Fitting a nanobody to a hydrophobic site on an NR LBD domain-containing protein

A patch of oily side chains with charged and polar residues around its edge sets a binder two chemical tasks. It has to cover the nonpolar surface, and it has to accommodate the polar groups that lose their water as it does so. The target here, an NR LBD domain-containing protein from Tylenchina, offers such a site across several helices and adjoining loops, and the binder is a nanobody. All the structures are computer models, and every binding outcome is predicted from them rather than measured.

The target sequence, which may be one domain of the protein: MLMNLLNTEIKISRGDTLKDPAEIYPLHITIREVIENPSKIKGKRTEMRYEPYRMAKNEELCLIVYRRVLAAIDWVEYLAEMVDGLSTDDRIALVKSCFAPLLLFKCSARTAMVTEKDDILCLSNFAFVPRNIAKAYTDTYHLDNSLVERLINELVKPFRKLKITEEEVVCLSAIIVLNPMAKDLSETGIQKIS

The starting nanobody: QVQLVESGGGSVQAGGSLRLSCAASGSTIGFLTMAWFRQAPGKGREGVAVISSKAYYADAVKGRFTISQDNAKNTLYLQMNSLKPEDTAMYYCAALLLGLGDSYGTDPRDMDYWGQGTQVTVSS

Structure prediction before any mutation:
Amino acid sequence: MLMNLLNTEIKISRGDTLKDPAEIYPLHITIREVIENPSKIKGKRTEMRYEPYRMAKNEELCLIVYRRVLAAIDWVEYLAEMVDGLSTDDRIALVKSCFAPLLLFKCSARTAMVTEKDDILCLSNFAFVPRNIAKAYTDTYHLDNSLVERLINELVKPFRKLKITEEEVVCLSAIIVLNPMAKDLSETGIQKIS
Amino acid sequence: QVQLVESGGGSVQAGGSLRLSCAASGSTIGFLTMAWFRQAPGKGREGVAVISSKAYYADAVKGRFTISQDNAKNTLYLQMNSLKPEDTAMYYCAALLLGLGDSYGTDPRDMDYWGQGTQVTVSS
Repeated sequence: MLMNLLNTEIKISRGDTLKDPAEIYPLHITIREVIENPSKIKGKRTEMRYEPYRMAKNEELCLIVYRRVLAAIDWVEYLAEMVDGLSTDDRIALVKSCFAPLLLFKCSARTAMVTEKDDILCLSNFAFVPRNIAKAYTDTYHLDNSLVERLINELVKPFRKLKITEEEVVCLSAIIVLNPMAKDLSETGIQKIS
Repeated sequence: QVQLVESGGGSVQAGGSLRLSCAASGSTIGFLTMAWFRQAPGKGREGVAVISSKAYYADAVKGRFTISQDNAKNTLYLQMNSLKPEDTAMYYCAALLLGLGDSYGTDPRDMDYWGQGTQVTVSS
């Protein structure tokens, strides 16, 4: 179980292309299309690296979110097979429930693991956002200072103090994804993931 | 879980104005492509406006309606001016995860999240 979760995290993070996100995203597809015909996104998964080499550009947030939605789909697809399969509708319900908390969790955990800086939040494209973002930047970047400040104080700092491990990251990811309270989850789906 | 809650609907006379709000929870609206739809009695839901990097409007509302968002309040707005009786409808806030572009977010079948709707009634 744990080794398979670790291997899954590595595979999802590596992706399957060397292209930059701006060369590929957005794709004109739905979550259902990705689940029902996974060949449509073959070669469309960029590498997710969190090292904070530059300040994020205004247009990068949507590319980061797009890649994180694909990662959430991949986690749901993997975990659905581990619970003896879920319907397409239940898989979609889990993706819709988990993408936001999974994104926030991963950015916070990876920030704690890759840097000691206490005034930045790392993003999955080698970029970071600072704790105090100028208003013009927040209007175009779609983040506000209260969210970034809360993530640094309430997630990054505790994760760093606890020295969060790769094993803990993948276990918490599975807990976040397999949410029995997801809206529109079927009775069968609830029983399988409980 | 992402939840969208509309408010600001009501009754106005033709030529009047209303401002609709959509409060989002469970995600920042910055992670989503946000849209307004409407549904008149006996009709399907139709796109009114969508906002991503820029705003796009249905032809019937261009120049009269303005979509905007306030990331600090996590709220989407629709300012409706010069209202006409044909604008009478249930108005819905909606959001999309894997979409962007000029008209992409106007198909109701593509939306990932919906609000409950708020009624707008424009009397002649």

Numbering runs sequentially along each chain and follows no antibody scheme. In the binder's first binding loop, CDR1, Phe31 rests against target Val65, Phe99, Leu103 and Leu104. In CDR3, Leu97 and Leu98 together cover target Ile31, Tyr66, Val69 and Phe99, while Asp112 forms a salt bridge with target Lys96. Each step alters the template, meaning the best design so far, and its changes are kept only if the prediction improves.

The first step puts tryptophan in place of Gly26 in CDR1 and arginine in place of Asp112. Predicted affinity decreases sharply. Gly26 only grazes target Ala100, but Asp112 holds target Lys96 through both its salt bridge and a backbone hydrogen bond. The variant has no reliable placement on the target. Repulsion between arginine and lysine is a plausible cause, though the bulky tryptophan may contribute.

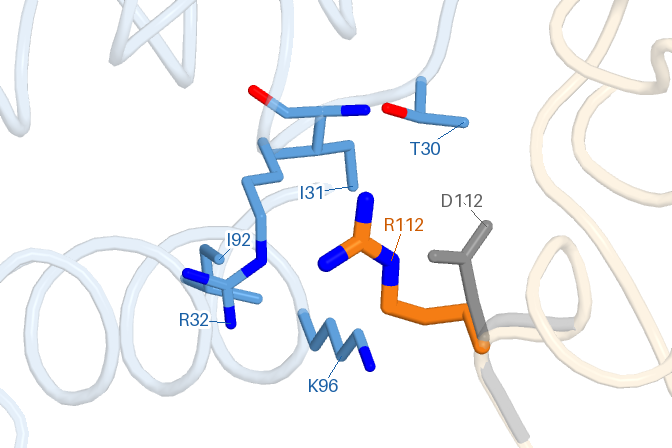
Arginine in place of Asp112, overlaid on the template's pose near target Ile31 and Lys96, with the old side chain gray, the new one orange and target residues blue. Here and below, any dashes link polar atoms that lie close in one sampled model; the description keeps to bonds found in a majority of the models.

Tyrosine in place of Leu97 and methionine in place of Gly99, both in CDR3, are together predicted to be strongly deleterious. Leu97 sits among target Ile31, Val69 and Phe99, and Gly99 brushes target Tyr66. With both enlarged, the model finds no convincing complex, perhaps because one or both crowd the site.

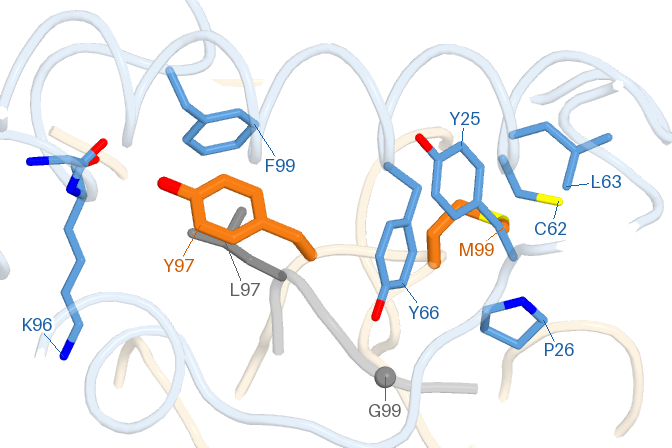
Tyrosine in place of Leu97 and methionine in place of Gly99, overlaid on the template's pose near target Cys62, Tyr66, Lys96 and Phe99.

With glutamate in place of Leu97 and valine in place of Leu98, the predicted effect is neutral, and the starting design remains the template. The binder adopts a different pose, however. Glu97 has no lasting contact, while Val98 meets target Val69, Lys96 and Phe99 instead of leucine's Ile31, Tyr66 and Val69. The shift may let valine take over part of Leu97's job while keeping the new charge off the oily surface.

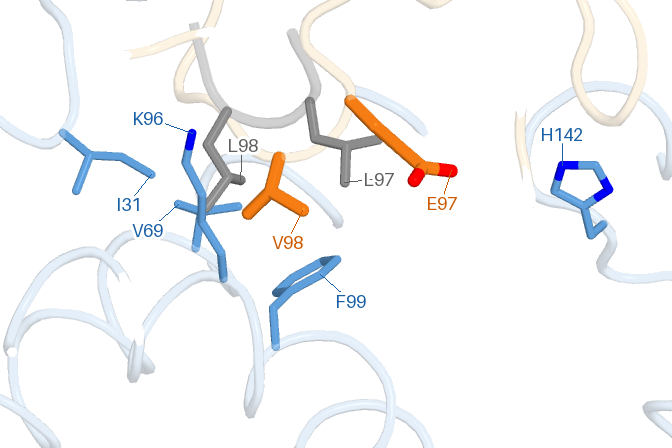
Glutamate in place of Leu97 and valine in place of Leu98, with the old binder overlaid on the new pose near target Val69, Lys96 and Phe99.

Next come histidine in place of Gly26 and isoleucine in place of Leu97. The modelled interface improves, and this design becomes the template. Ile97 keeps leucine's partners and adds target Lys96, whereas His26 makes no consistent contact. Elsewhere, binder Phe31 gains target Ala100, and binder Thr28 loses target Leu147. Isoleucine branches closer to the backbone and may fit this spot better, but the effects of the two changes cannot be separated.

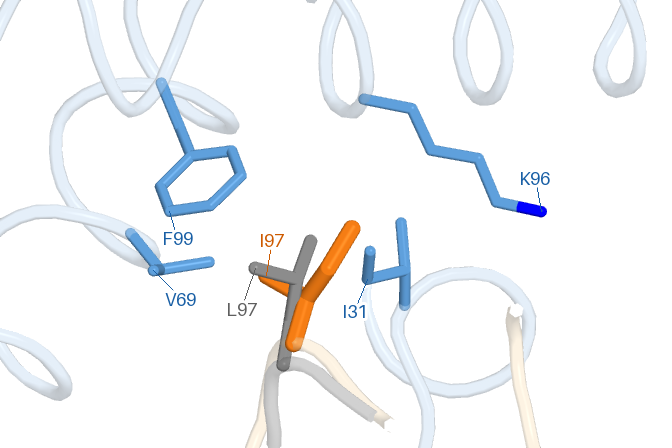
Isoleucine in place of Leu97, among target Ile31, Val69, Lys96 and Phe99.

Threonine in place of Asp112 makes the design far less likely to bind, by the model. The aspartate lies against target Lys96 and pairs with its positive charge, which a neutral threonine cannot do. No dependable pose remains, and since this is the only change, the salt bridge appears to be an important anchor.

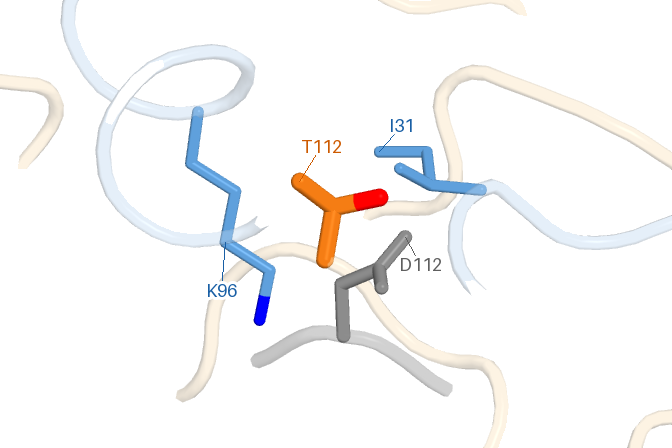
Threonine in place of Asp112, beside target Ile31 and Lys96.

The next step combines tyrosine in place of Phe31 with arginine in place of Tyr104. Predicted affinity decreases steeply. In this template, Phe31 nestles among target Val65, Phe99, Ala100, Leu103, Leu104 and Leu143, while Tyr104 in CDR3 has no stable partner. The variant cannot be placed with confidence. Suspicion falls on the hydroxyl entering a nonpolar pocket, although the added charge could also matter.

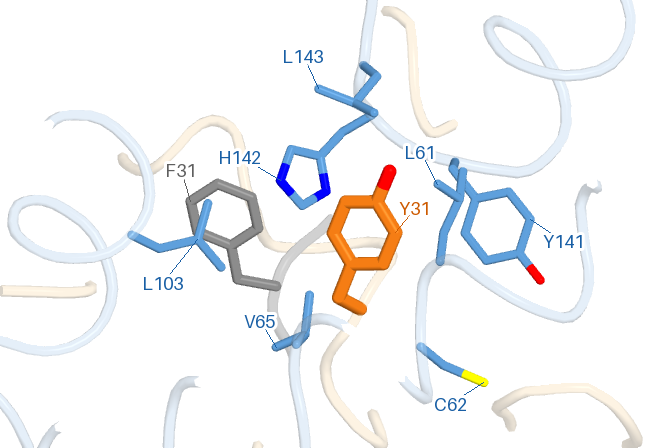
Tyrosine in place of Phe31, near target Val65, Leu103, Tyr141 and Leu143.

With serine in place of Leu98, the design is predicted to bind much more weakly. The leucine spans target Ile31, Tyr66, Val69 and Leu70, and the serine variant finds no settled position. A small polar side chain presumably leaves that hydrophobic surface uncovered.

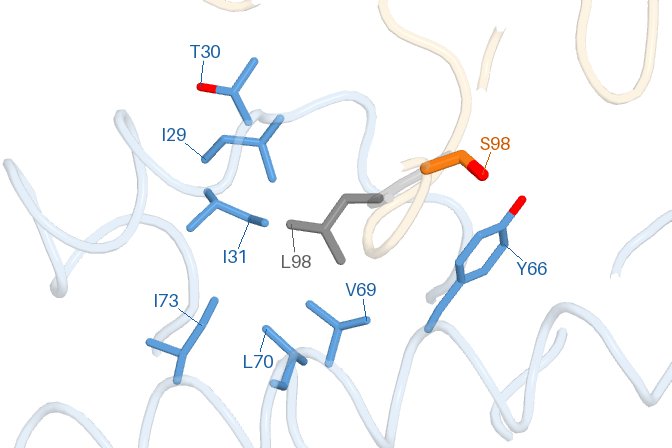
Serine in place of Leu98, facing target Ile31, Tyr66, Val69 and Leu70.

Glutamate in place of Gly30, in CDR1, is predicted to be highly deleterious. The pose changes, yet neither residue holds a contact with the target, so contacts do not explain the result. Glycine allows backbone shapes that other residues resist, and the loop may need one to present the neighbouring Phe31.

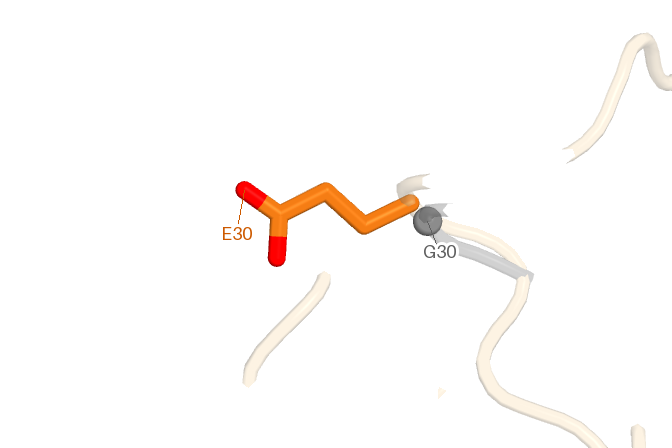
Glutamate in place of Gly30, with the old binder overlaid on the new pose and no target residue near enough to draw.

Further along CDR1, the binder takes lysine in place of Leu32, and the modelled interface deteriorates severely. Leu32 only skims target Phe99 in the template, but with lysine there is no trustworthy pose. A charge may be costly even at the margin of the hydrophobic patch.

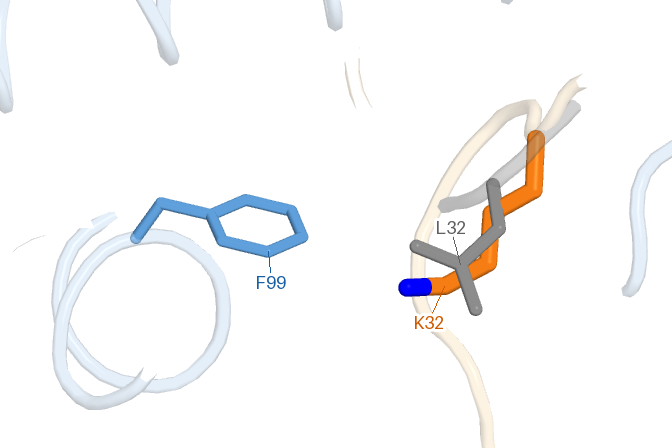
Lysine in place of Leu32, next to target Phe99.

With phenylalanine in place of Leu32, predicted affinity decreases, though less than with lysine. The ring turns a glancing contact with target Phe99 into real packing, and binder Leu98 picks up target Ile29. These gains do not account for the decline. One possibility is that the larger ring strains the surrounding loops.

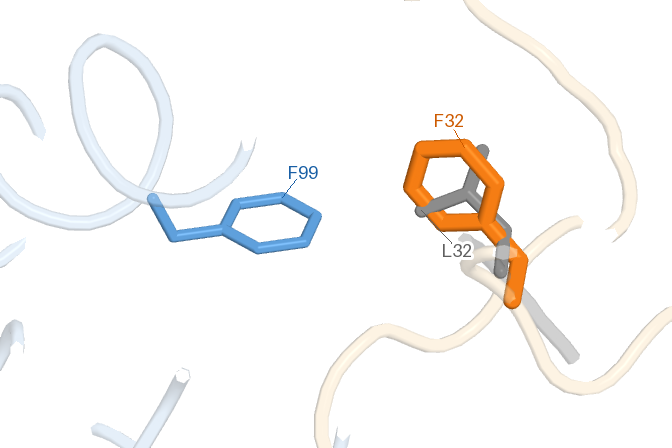
Phenylalanine in place of Leu32, next to target Phe99.

Tyrosine in place of Phe31 now appears on its own, and is predicted to be strongly deleterious. Phenylalanine's snug seat between target Val65, Phe99, Leu103 and their neighbours gives way to an uncertain complex. One added hydroxyl is therefore enough, probably because it would have to shed water without finding a good hydrogen-bond partner.

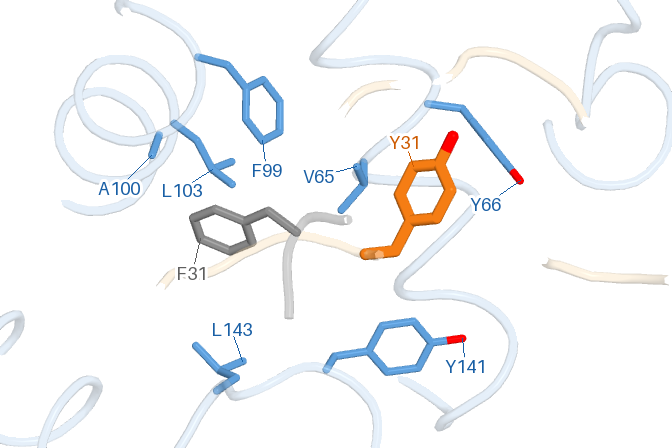
Tyrosine in place of Phe31, among target Val65, Phe99, Ala100, Leu103 and Leu143.

Glycine in place of Thr28, with leucine in place of Phe31, leaves the design much less likely to bind, by the model. Binder Thr28 has no regular contact to lose, whereas Phe31 fills its pocket, and the variant has no clear pose. Leucine may be too small to substitute for the flat ring, or the glycine may loosen CDR1.

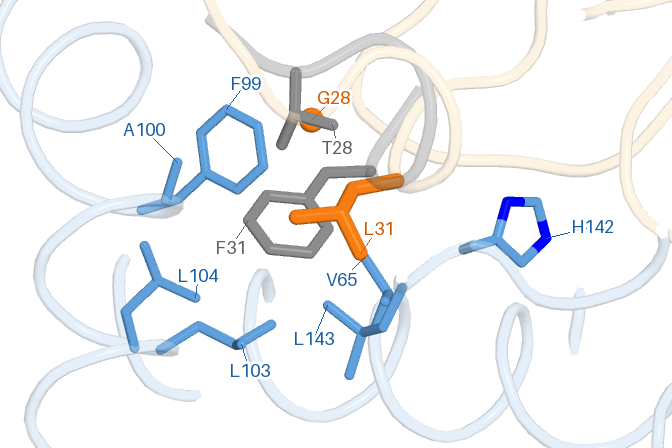
Leucine in place of Phe31 and glycine in place of Thr28, overlaid on the template's pose near target Val65, Phe99, Leu103 and Leu104.

Back in CDR3, a step pairs valine in place of Leu98 with phenylalanine in place of Gly99. The modelled interface deteriorates greatly, and no reliable arrangement emerges. Valine has less reach toward target Tyr66 and Leu70, and phenylalanine adds a ring where glycine just meets that tyrosine. Val98 was tolerated earlier, which casts suspicion on the ring, but that was beside Glu97 and in another pose.

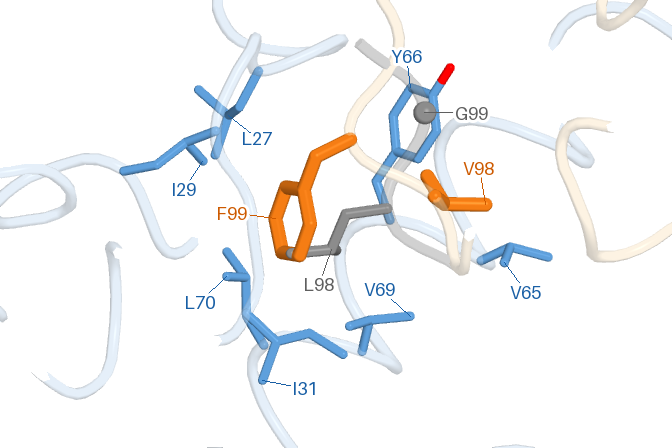
Valine in place of Leu98 and phenylalanine in place of Gly99, near target Ile31, Tyr66, Val69 and Leu70.

With histidine in place of Tyr104, predicted affinity increases. The change joins His26 and Ile97 in a new template. Neither the tyrosine nor the histidine keeps a persistent contact with the target, so the contacts offer no explanation. The smaller, more polar ring may act indirectly, through the shape of CDR3.

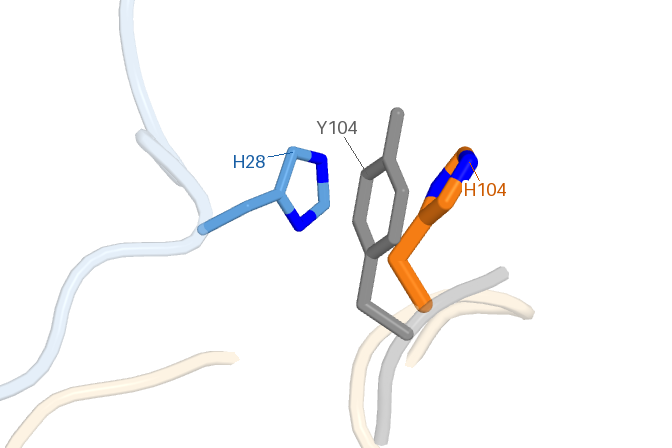
Histidine in place of Tyr104, near target His28.

In CDR2, tyrosine in place of Ser52 gives a design predicted to bind more weakly. The serine lightly touches target Thr140 and Tyr141. The tyrosine instead lies against target Cys62 and His142 and hydrogen bonds to the Cys62 backbone. The new contacts do not explain the loss, though making room for the ring may cost more than they return.

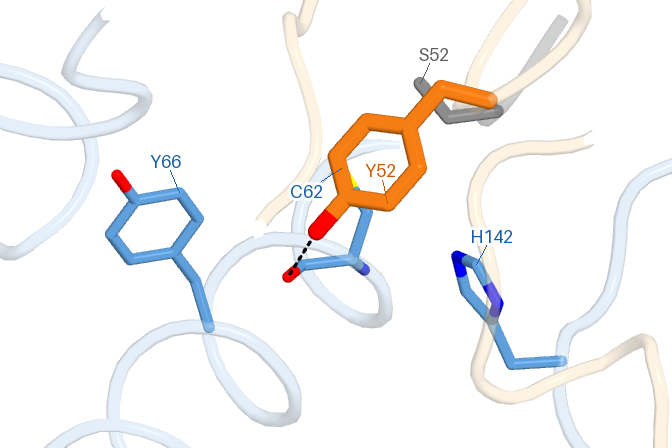
Tyrosine in place of Ser52, with target Cys62, Tyr66 and His142.

Arginine in place of Phe31 and isoleucine in place of Leu98 bring a large decrease in predicted affinity. Both original residues are deep in the interface, Phe31 against target Leu103 and Leu104 among others, and Leu98 around target Val69. The variant's position is unresolved. Burying a charge seems the greater penalty, though isoleucine's different shape cannot be cleared.

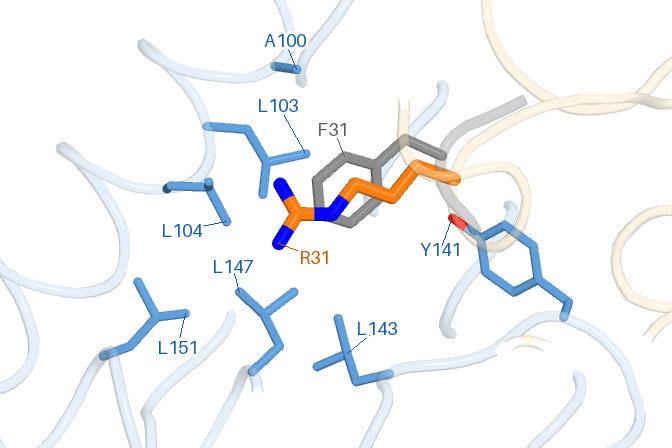
Arginine in place of Phe31, overlaid on the template's pose near target Leu103, Leu104, Leu143 and Leu147.

Another CDR3 step puts tryptophan in place of Ile97 and histidine in place of Asp102. By the model, the result is far less likely to bind. Ile97 fits between target Ile31, Val69, Lys96 and Phe99, while Asp102 merely grazes target Pro26 and His28. No credible pose survives. As with tyrosine earlier, a large ring at position 97 may not fit, but each was tried alongside another change.

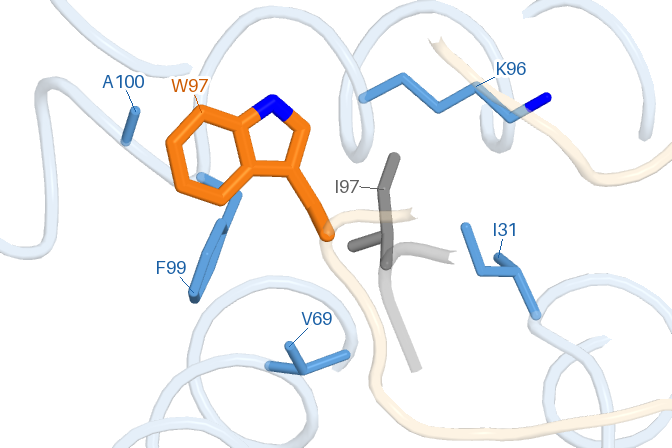
Tryptophan in place of Ile97, among target Ile31, Val69, Lys96 and Phe99.

Phenylalanine in place of Leu98 is predicted to be severely deleterious. The ring retains target Ile31, Tyr66, Val69 and Leu70 and adds Thr30 and Ile73. Binder Thr28 also gains target Ala100, and binder Tyr113 hydrogen bonds to the backbone of target Lys96. The contacts leave the outcome unexplained, although an oversized side chain can touch more of a surface while fitting it less well.

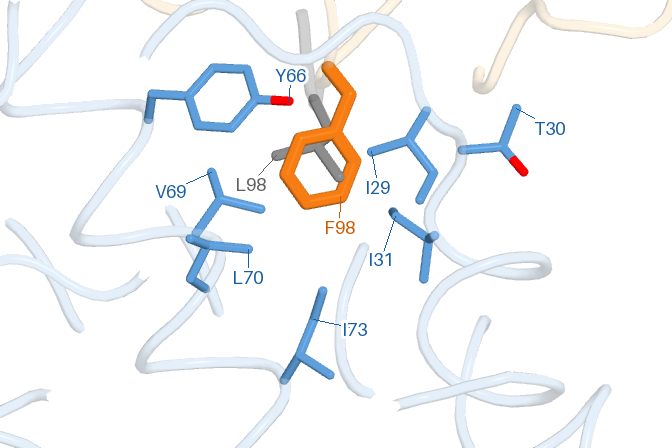
Phenylalanine in place of Leu98, with target Thr30, Ile31, Tyr66, Val69, Leu70 and Ile73.

The best design overall carries histidine in place of Gly26, isoleucine in place of Leu97 and histidine in place of Tyr104. It is predicted to bind much more tightly than the starting nanobody, although confidence in its modelled interface is only moderate.

Its sequence: QVQLVESGGGSVQAGGSLRLSCAASHSTIGFLTMAWFRQAPGKGREGVAVISSKAYYADAVKGRFTISQDNAKNTLYLQMNSLKPEDTAMYYCAALILGLGDSHGTDPRDMDYWGQGTQVTVSS

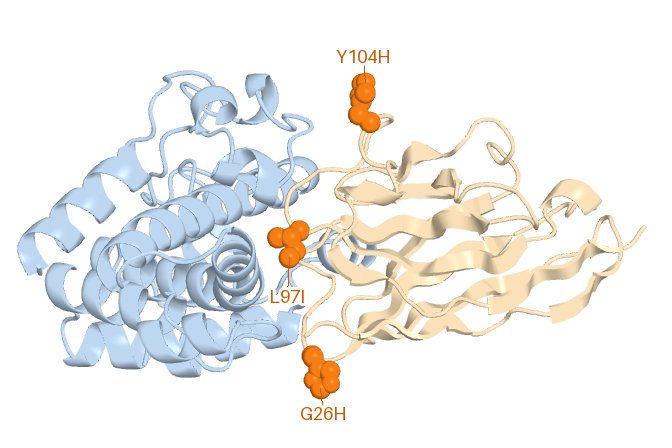
The whole final complex, with the target pale blue, the binder pale orange and side chains that differ from the start as orange spheres.

Against this target, the predictions favor a closely fitted hydrophobic core with an acidic residue at its edge. On the binder, that means phenylalanine at 31 for the pocket around target Val65, Phe99 and Leu103, a medium aliphatic side chain such as isoleucine at 97, leucine at 98 against target Tyr66 and Val69, and aspartate at 112 opposite target Lys96. Support comes from binder Leu32 on target Phe99, binder Leu100 on target Pro26, Cys62 and Tyr66, and framework Asn71, which hydrogen bonds to the target's backbone. Histidine is favored over tyrosine at binder position 104, for no evident reason of contact.

The predictions argue against adding polarity or charge at binder positions 31, 32 and 98, removing the negative charge at 112, and placing aromatic rings at 32, 52 or 98. Glycine is best left at 30, and paired changes suggest, less certainly, keeping it at 99 and avoiding large rings at 97. At this site, the models prefer side chains of the appropriate size to larger ones that simply touch more of the target.